A tyrosine on one strand of the target lay within reach of both antibody chains, between a nonpolar patch and a cluster of acidic loop residues. The target was the glycosyl hydrolase family 31 C-terminal domain-containing protein of Zoarces viviparus. Nothing was tested at the bench, so all structures and binding effects were model predictions.

Target sequence: MKMFLFEIALWFDSLERKCEVLDTGDPIIRPLWWIANDDEAAYKIDSQFLIGDDLMVAPVLEPGKQERDIYLPAGRWRSYKGEHFDKGPMYLTDYPVDLDEIAFFTWVH

Starting antibody Fv: VH: EVQLQQSGPELEKPGASVKISCKASGYTFTTGPMNWVKQSNGKSLEWIGNIRLKSGKTSYNQKFKGRATLTVDKSSSTAYMQLKSLTSEDSAVYYCARDPEYRTPLAYWGQGTTLTVSS VL: DIQMTQSPASLSASVGETVTITCRASKNIGKLLAWYQQKQGKSPQLLVYNAPYLAEGVPSRFSGSGSGTQFSLKINSLQPEDFGSYYCQHATIYSSTFGGGTKLEIK

Backbone model:
Amino acid sequence: MKMFLFEIALWFDSLERKCEVLDTGDPIIRPLWWIANDDEAAYKIDSQFLIGDDLMVAPVLEPGKQERDIYLPAGRWRSYKGEHFDKGPMYLTDYPVDLDEIAFFTWVH
Amino acid sequence: EVQLQQSGPELEKPGASVKISCKASGYTFTTGPMNWVKQSNGKSLEWIGNIRLKSGKTSYNQKFKGRATLTVDKSSSTAYMQLKSLTSEDSAVYYCARDPEYRTPLAYWGQGTTLTVSS
Amino acid sequence: DIQMTQSPASLSASVGETVTITCRASKNIGKLLAWYQQKQGKSPQLLVYNAPYLAEGVPSRFSGSGSGTQFSLKINSLQPEDFGSYYCQHATIYSSTFGGGTKLEIK
């Protein structure tokens, strides 16, 4: 799957416009600190973001790279590969991401 | 069993450089970063930096930036810390440490390497 | 820059007592704080991380608590093997700071 960040941004932009009509004005694409507002580590991260309340996306931004460091805020998380990370906060260093993938994680609380 | 084995004691003169090694065994080497910690006078602990073992990315304590260099040789499962422009204040015990399962807290520590810098 | 203020610097207690060691961060660090024990002549050993998690093999008489800027390590019913030095640490993958340490001595 070659879903690039640009295509994801266009899809999110379309969804955000639709959801703003139906919601109380909260954006559908949110900074990571939205779910961790007392977490300074989350506050400093601008390369990870949320879709809605519980889906966190961590794209590899460097061309040709097949890994990135990922911060998981407090709580329990499930990766797009089915992995369980139940002891947040934690960092996943050098997390492998194939060239045609985008890493995402579901916050399970 | 996870083990971190460091190189032996070092004696150096001011202005010299030193390179300390940390060989890992008993787990997948590239999972989790390798951290380096200085302990002065048997008390004070200072973080020097870490290296992400697969990518080679590094992060440094500002105090050591420009003087410390962290590297890795994946084929030998060995991480290195080089410290240059030594002064007597660099005399300390140096540790490598990591946690391959939790990826942030330092669950495994090397035995320490004593560095003595004297004129 | 984040500074960790650990107190007390030294503490005397008897076997069987309960003690508490504290760390204060100069900025809000969430739960990103770990506690280590170091016995004389040995490497530090992880006890508690990102409160309330215990490291593997650590007895349940150790517990960590706190969030934000105020953190505590509690040791219930001290045992002879608990005497030594204790350190808190704030860590991300980009930076780390240790507290000044607490020496726990037998009374």

Numbering ran sequentially along each chain; antibody residues are marked VH or VL, and unmarked residues belong to the target. That tyrosine was Tyr91. Nearby, CDR-H2 faced Asp69 and Asp94, while CDR-L1 and CDR-L2 covered Pro89. Each variant was made from the best design so far, the reference, and compared with it.

## Variant 1: the heavy loops

VH P33L, S55D and T104A together ranked far lower, and the complex could not be modelled reliably. VH Ser55 had hydrogen-bonded to Asp94 beside Glu67, so an aspartate there probably met repulsion. The contacts of VH Pro33 with Thr93 and VH Thr104 with Tyr91 were also at stake.

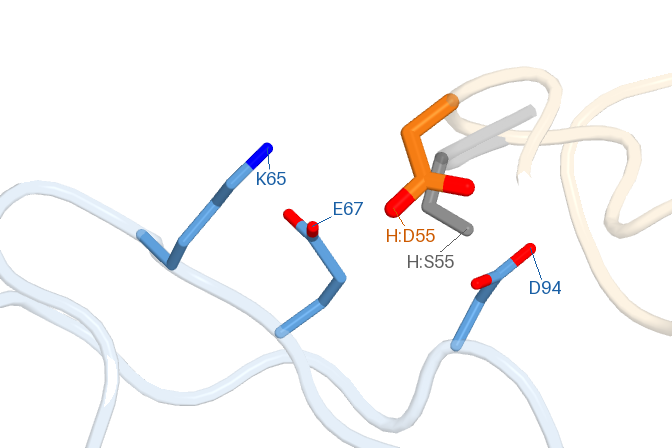
VH S55D, laid onto the reference pose near Glu67 and Asp94, with the old side chain gray, the new one orange and target residues blue. Dashes in these pictures mark polar contacts in a single prediction; the text follows the consensus of the predictions, so the two can differ.

## Variant 2: CDR-H2 and CDR-L1

With VH R52G, VH S55Y and VL L32Q, predicted affinity fell steeply and the docking became uncertain. Glycine could not replace the salt bridge from VH Arg52 to Asp69. Tyrosine may have crowded the space near Asp94, while glutamine put a polar group where leucine had covered Tyr71 and Pro89.

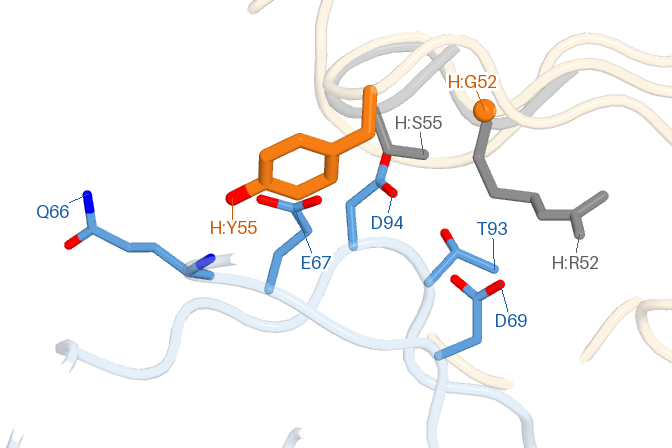
VH S55Y and R52G, laid onto the reference pose near Glu67, Asp69 and Asp94.

## Variant 3: around Tyr91

VH R103H with VL I29V and I93L ranked higher and became the reference. In CDR-H3, histidine rested on Met90, where arginine had touched Tyr91 and Leu92. In CDR-L3, leucine kept Asp69 and Tyr91 and added Thr93. Either may have improved the fit; VL position 29 stayed off the target.

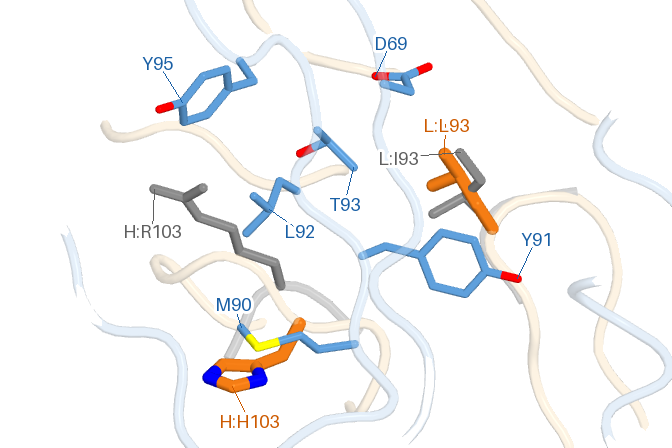
VL I93L and VH R103H beside Met90, Tyr91 and Thr93.

## Variant 4: CDR-L1

Predicted affinity rose with VL N28H and K31L, and both were carried forward. The asparagine had hydrogen-bonded to the Asp38 backbone; histidine leaned on Asp38 and made a backbone-to-backbone bond with Glu40. Leucine kept lysine's contact with Pro89, plausibly suiting that nonpolar ring better. VH Lys57 also switched its salt bridge from Glu62 to Asp69.

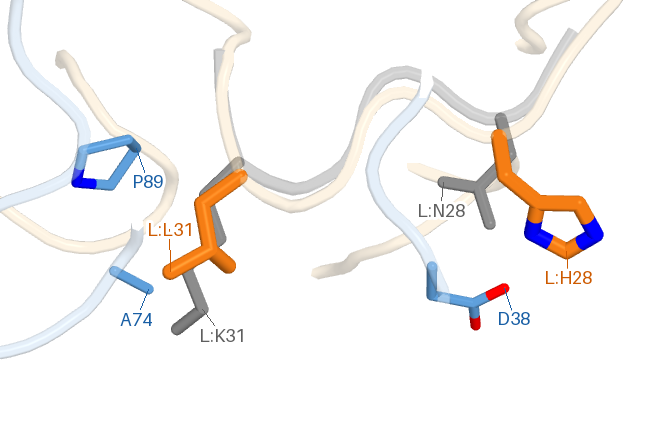
VL N28H and K31L near Asp38 and Pro89.

## Variant 5: VL 28 and 32

The pair VL H28A and L32F ranked lower. Alanine only grazed Asp38 and Glu40, and the bridge from VH Lys57 to Asp69 disappeared. Phenylalanine added Met90 and Tyr91 to leucine's contacts, but touching more residues did not make the pair better.

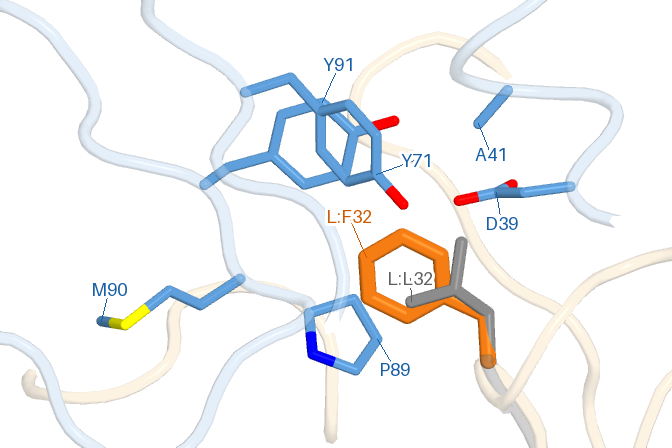
VL L32F among Tyr71, Pro89, Met90 and Tyr91.

## Variant 6: the light loops

VL L31I, L32V and T92S lowered predicted affinity. Isoleucine still met Pro89 and serine still met Tyr91, but the shorter valine no longer reached Tyr71, and VH His103 lost touch with Thr93. Thinner packing was a likely cost.

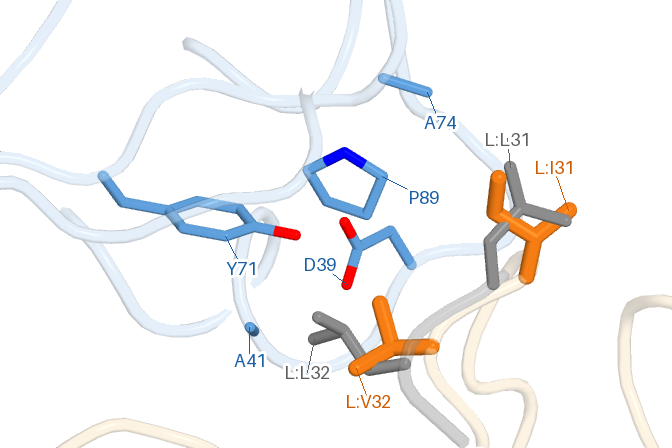
VL L32V and L31I near Tyr71 and Pro89.

## Variant 7: CDR-H2 and the VL framework

Combining VH R52W, L53E and S55N with VL Y49W ranked far lower, leaving no trustworthy binding geometry. Tryptophan removed the charge paired with Asp69, and glutamate added negative charge near Asp94, both plausible penalties. The effects of replacing VH Ser55, bonded to Asp94, and VL Tyr49, at the edge of Lys87, could not be separated.

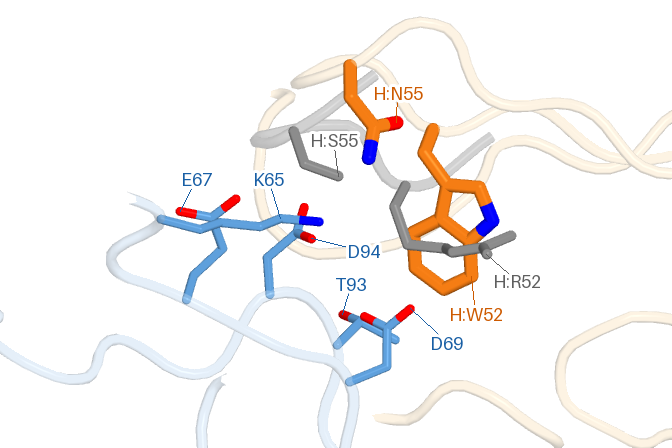
VH R52W and S55N near Asp69, Thr93 and Asp94.

## Variant 8: VL 31 and 94

Predicted affinity fell with VL L31Y and Y94L. The new tyrosine reached Ala74 as well as Pro89, but leucine gave up VL Tyr94's faint contacts with Asp69 and Tyr91. VH Lys57 again lost Asp69, and CDR-H3 contacts shifted, so the cost may have been indirect.

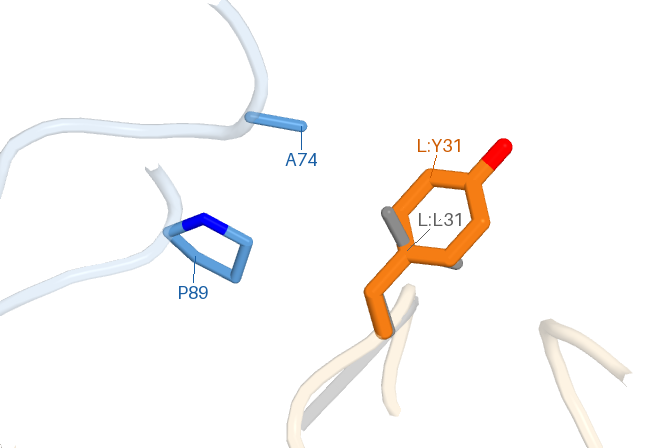
VL L31Y beside Ala74 and Pro89.

## Variant 9: two tyrosines

Next came VH Y102L with VL Y94A, which ranked lower. VH Tyr102 had lain against Lys87, and VL Tyr94 had brushed Asp69 and Tyr91. Neither replacement held on to the target, suggesting that the rings had supplied useful reach.

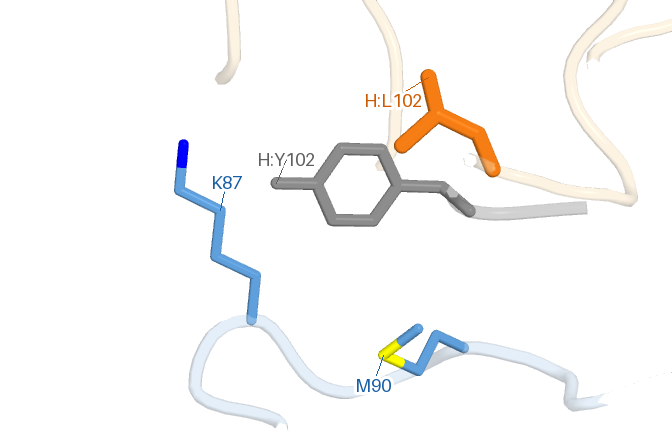
VH Y102L near Lys87 and Met90.

## Variant 10: CDR-H1 and CDR-L3

VH P33S plus VL Y94K also ranked lower. Serine kept little of proline's contact with Thr93, and lysine found no lasting partner despite the nearby Asp69. Positive charge near an acid did not guarantee a salt bridge.

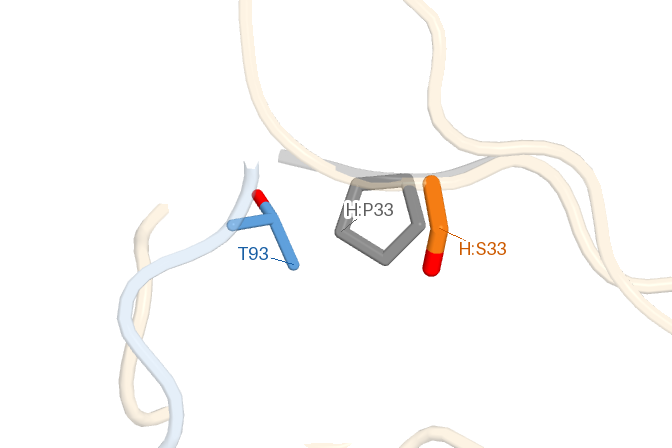
VH P33S beside Thr93.

## Variant 11: both chains

A large fall in predicted affinity followed VH R52Y with VL Y49N, T92N and Y94L. The model could not place the antibody with confidence. Losing the arginine's bridge to Asp69 was a likely cause, though the VL mutations also altered side chains bordering Lys87 and Tyr91.

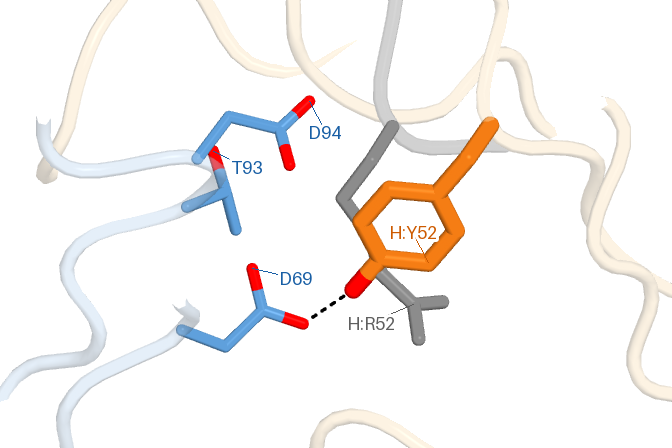
VH R52Y near Asp69, Thr93 and Asp94.

## Variant 12: a serine and three prolines

VH S55N, P100A and P105V with VL P52Y raised predicted affinity, giving a new reference. Asparagine kept one of serine's two hydrogen bonds to Asp94. The other three positions stayed off the target, but removing prolines may have let the loops settle differently. VH Arg52 gained a salt bridge to Asp94, and VH Lys57 bridged Glu67 and Asp94, while VH Pro33 and VH Lys54 lost contacts.

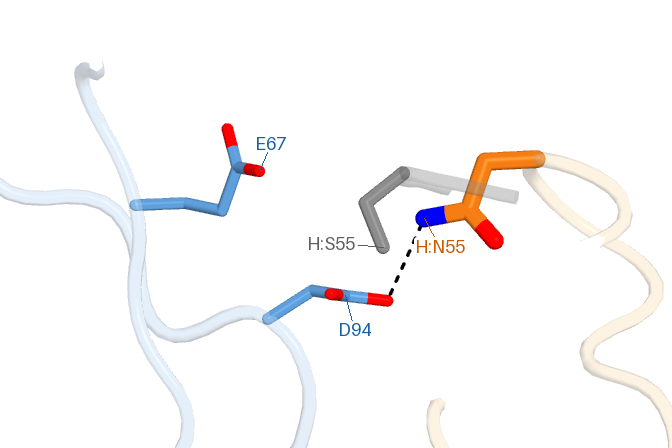
VH S55N near Glu67 and Asp94.

## Variant 13: all three heavy loops and CDR-L3

The set VH T31I, R52G and Y102F with VL Y94F ranked far lower. Glycine erased the bridges to Asp69 and Asp94, and VH Lys57 lost its bridges too. VL Phe94 lacked the hydroxyl that by now bonded to Asp69, and VH Ile31 lost a marginal contact with Thr93. VH Phe102 preserved tyrosine's contacts with Phe85, Met90, Leu92 and the Tyr91 backbone, pointing to the acidic cluster as the main loss.

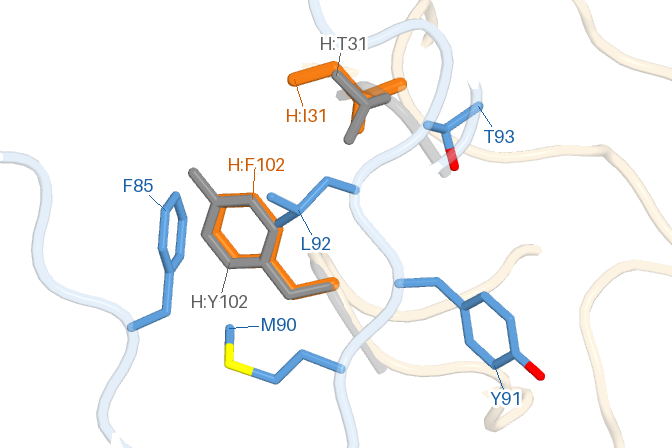
VH Y102F and T31I near Phe85, Met90, Leu92 and Thr93.

## Variant 14: CDR-L2

With VL N50H and Y53F, predicted affinity fell sharply. The asparagine had hydrogen-bonded to the backbone of Lys87 and Pro89; histidine merely rested on Pro89. Phenylalanine lost tyrosine's contact with Lys87, and VH His103 lost its bond to that residue's backbone. This loop seemed to need precisely placed polar groups.

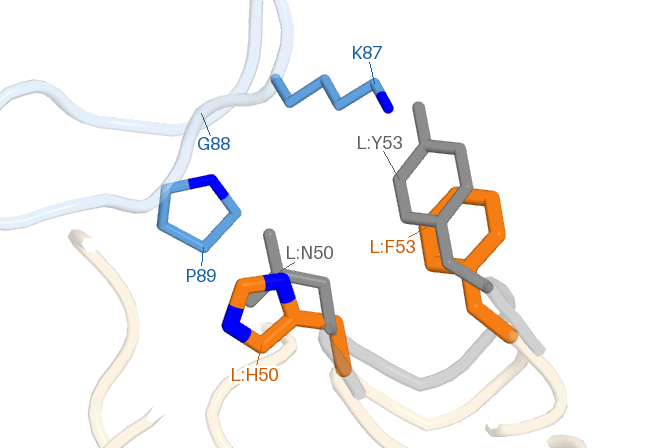
VL N50H and Y53F along Lys87, Gly88 and Pro89.

## Variant 15: VL 32 and 94

VL L32M and Y94W ranked lower. Methionine kept Pro89 but traded Tyr71 for Tyr91. Tryptophan also turned to Tyr91, giving up the hydrogen bond to Asp69, which the added packing apparently did not repay.

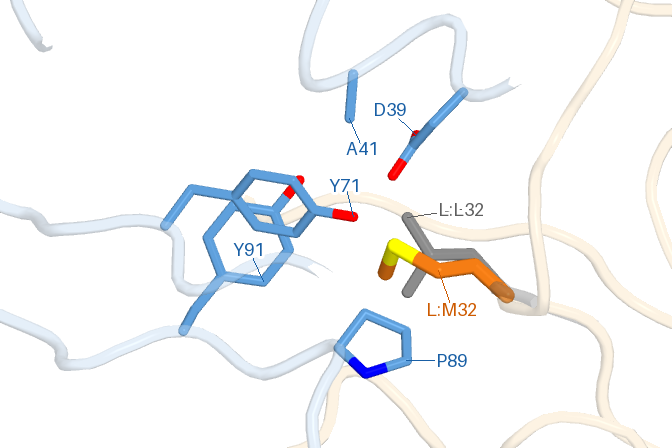
VL L32M near Tyr71, Pro89 and Tyr91.

## What the target favored

Variant 12 was the best overall, ranking far higher than the start with a confidently modelled interface. It carried VH S55N, P100A, R103H and P105V, and VL N28H, I29V, K31L, P52Y and I93L.

Final sequence: VH: EVQLQQSGPELEKPGASVKISCKASGYTFTTGPMNWVKQSNGKSLEWIGNIRLKNGKTSYNQKFKGRATLTVDKSSSTAYMQLKSLTSEDSAVYYCARDAEYHTVLAYWGQGTTLTVSS VL: DIQMTQSPASLSASVGETVTITCRASKHVGLLLAWYQQKQGKSPQLLVYNAYYLAEGVPSRFSGSGSGTQFSLKINSLQPEDFGSYYCQHATLYSSTFGGGTKLEIK

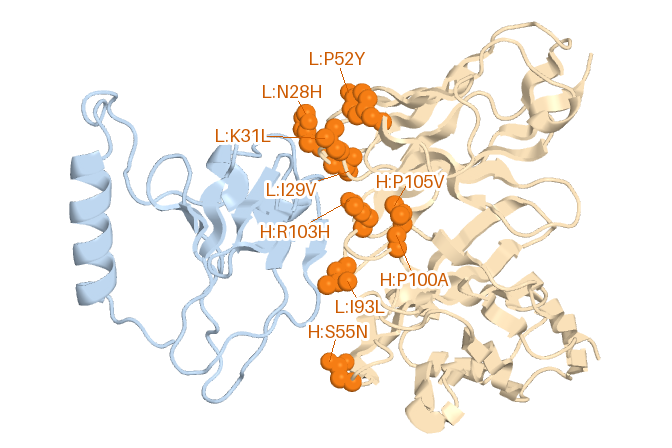
The final complex, with the target pale blue, the antibody pale orange and side chains changed from the start as orange spheres.

No mutation was tried alone, so each position's role was inferred. At Glu67, Asp69 and Asp94, the predictions favored positive charge from VH Arg52 and VH Lys57, supported by neutral hydrogen bonding from VH Asn55 and VL Tyr94.

Around Tyr71, Pro89 and Tyr91, they favored leucines at VL 31, 32 and 93, with an aromatic ring at VH 102 over Phe85, Met90 and Leu92. Polar side chains at VL Asn50 and VH His103 suited the backbone around Lys87, with VL Tyr53 alongside, and VL His28 held the edge at Asp38 and Glu40.

The predictions argued against adding acids to CDR-H2, resizing VL Leu32, or replacing VL Tyr94 or the VL Asn50 and Tyr53 pair. Above all, they favored keeping VH Arg52: every variant without it ranked far lower.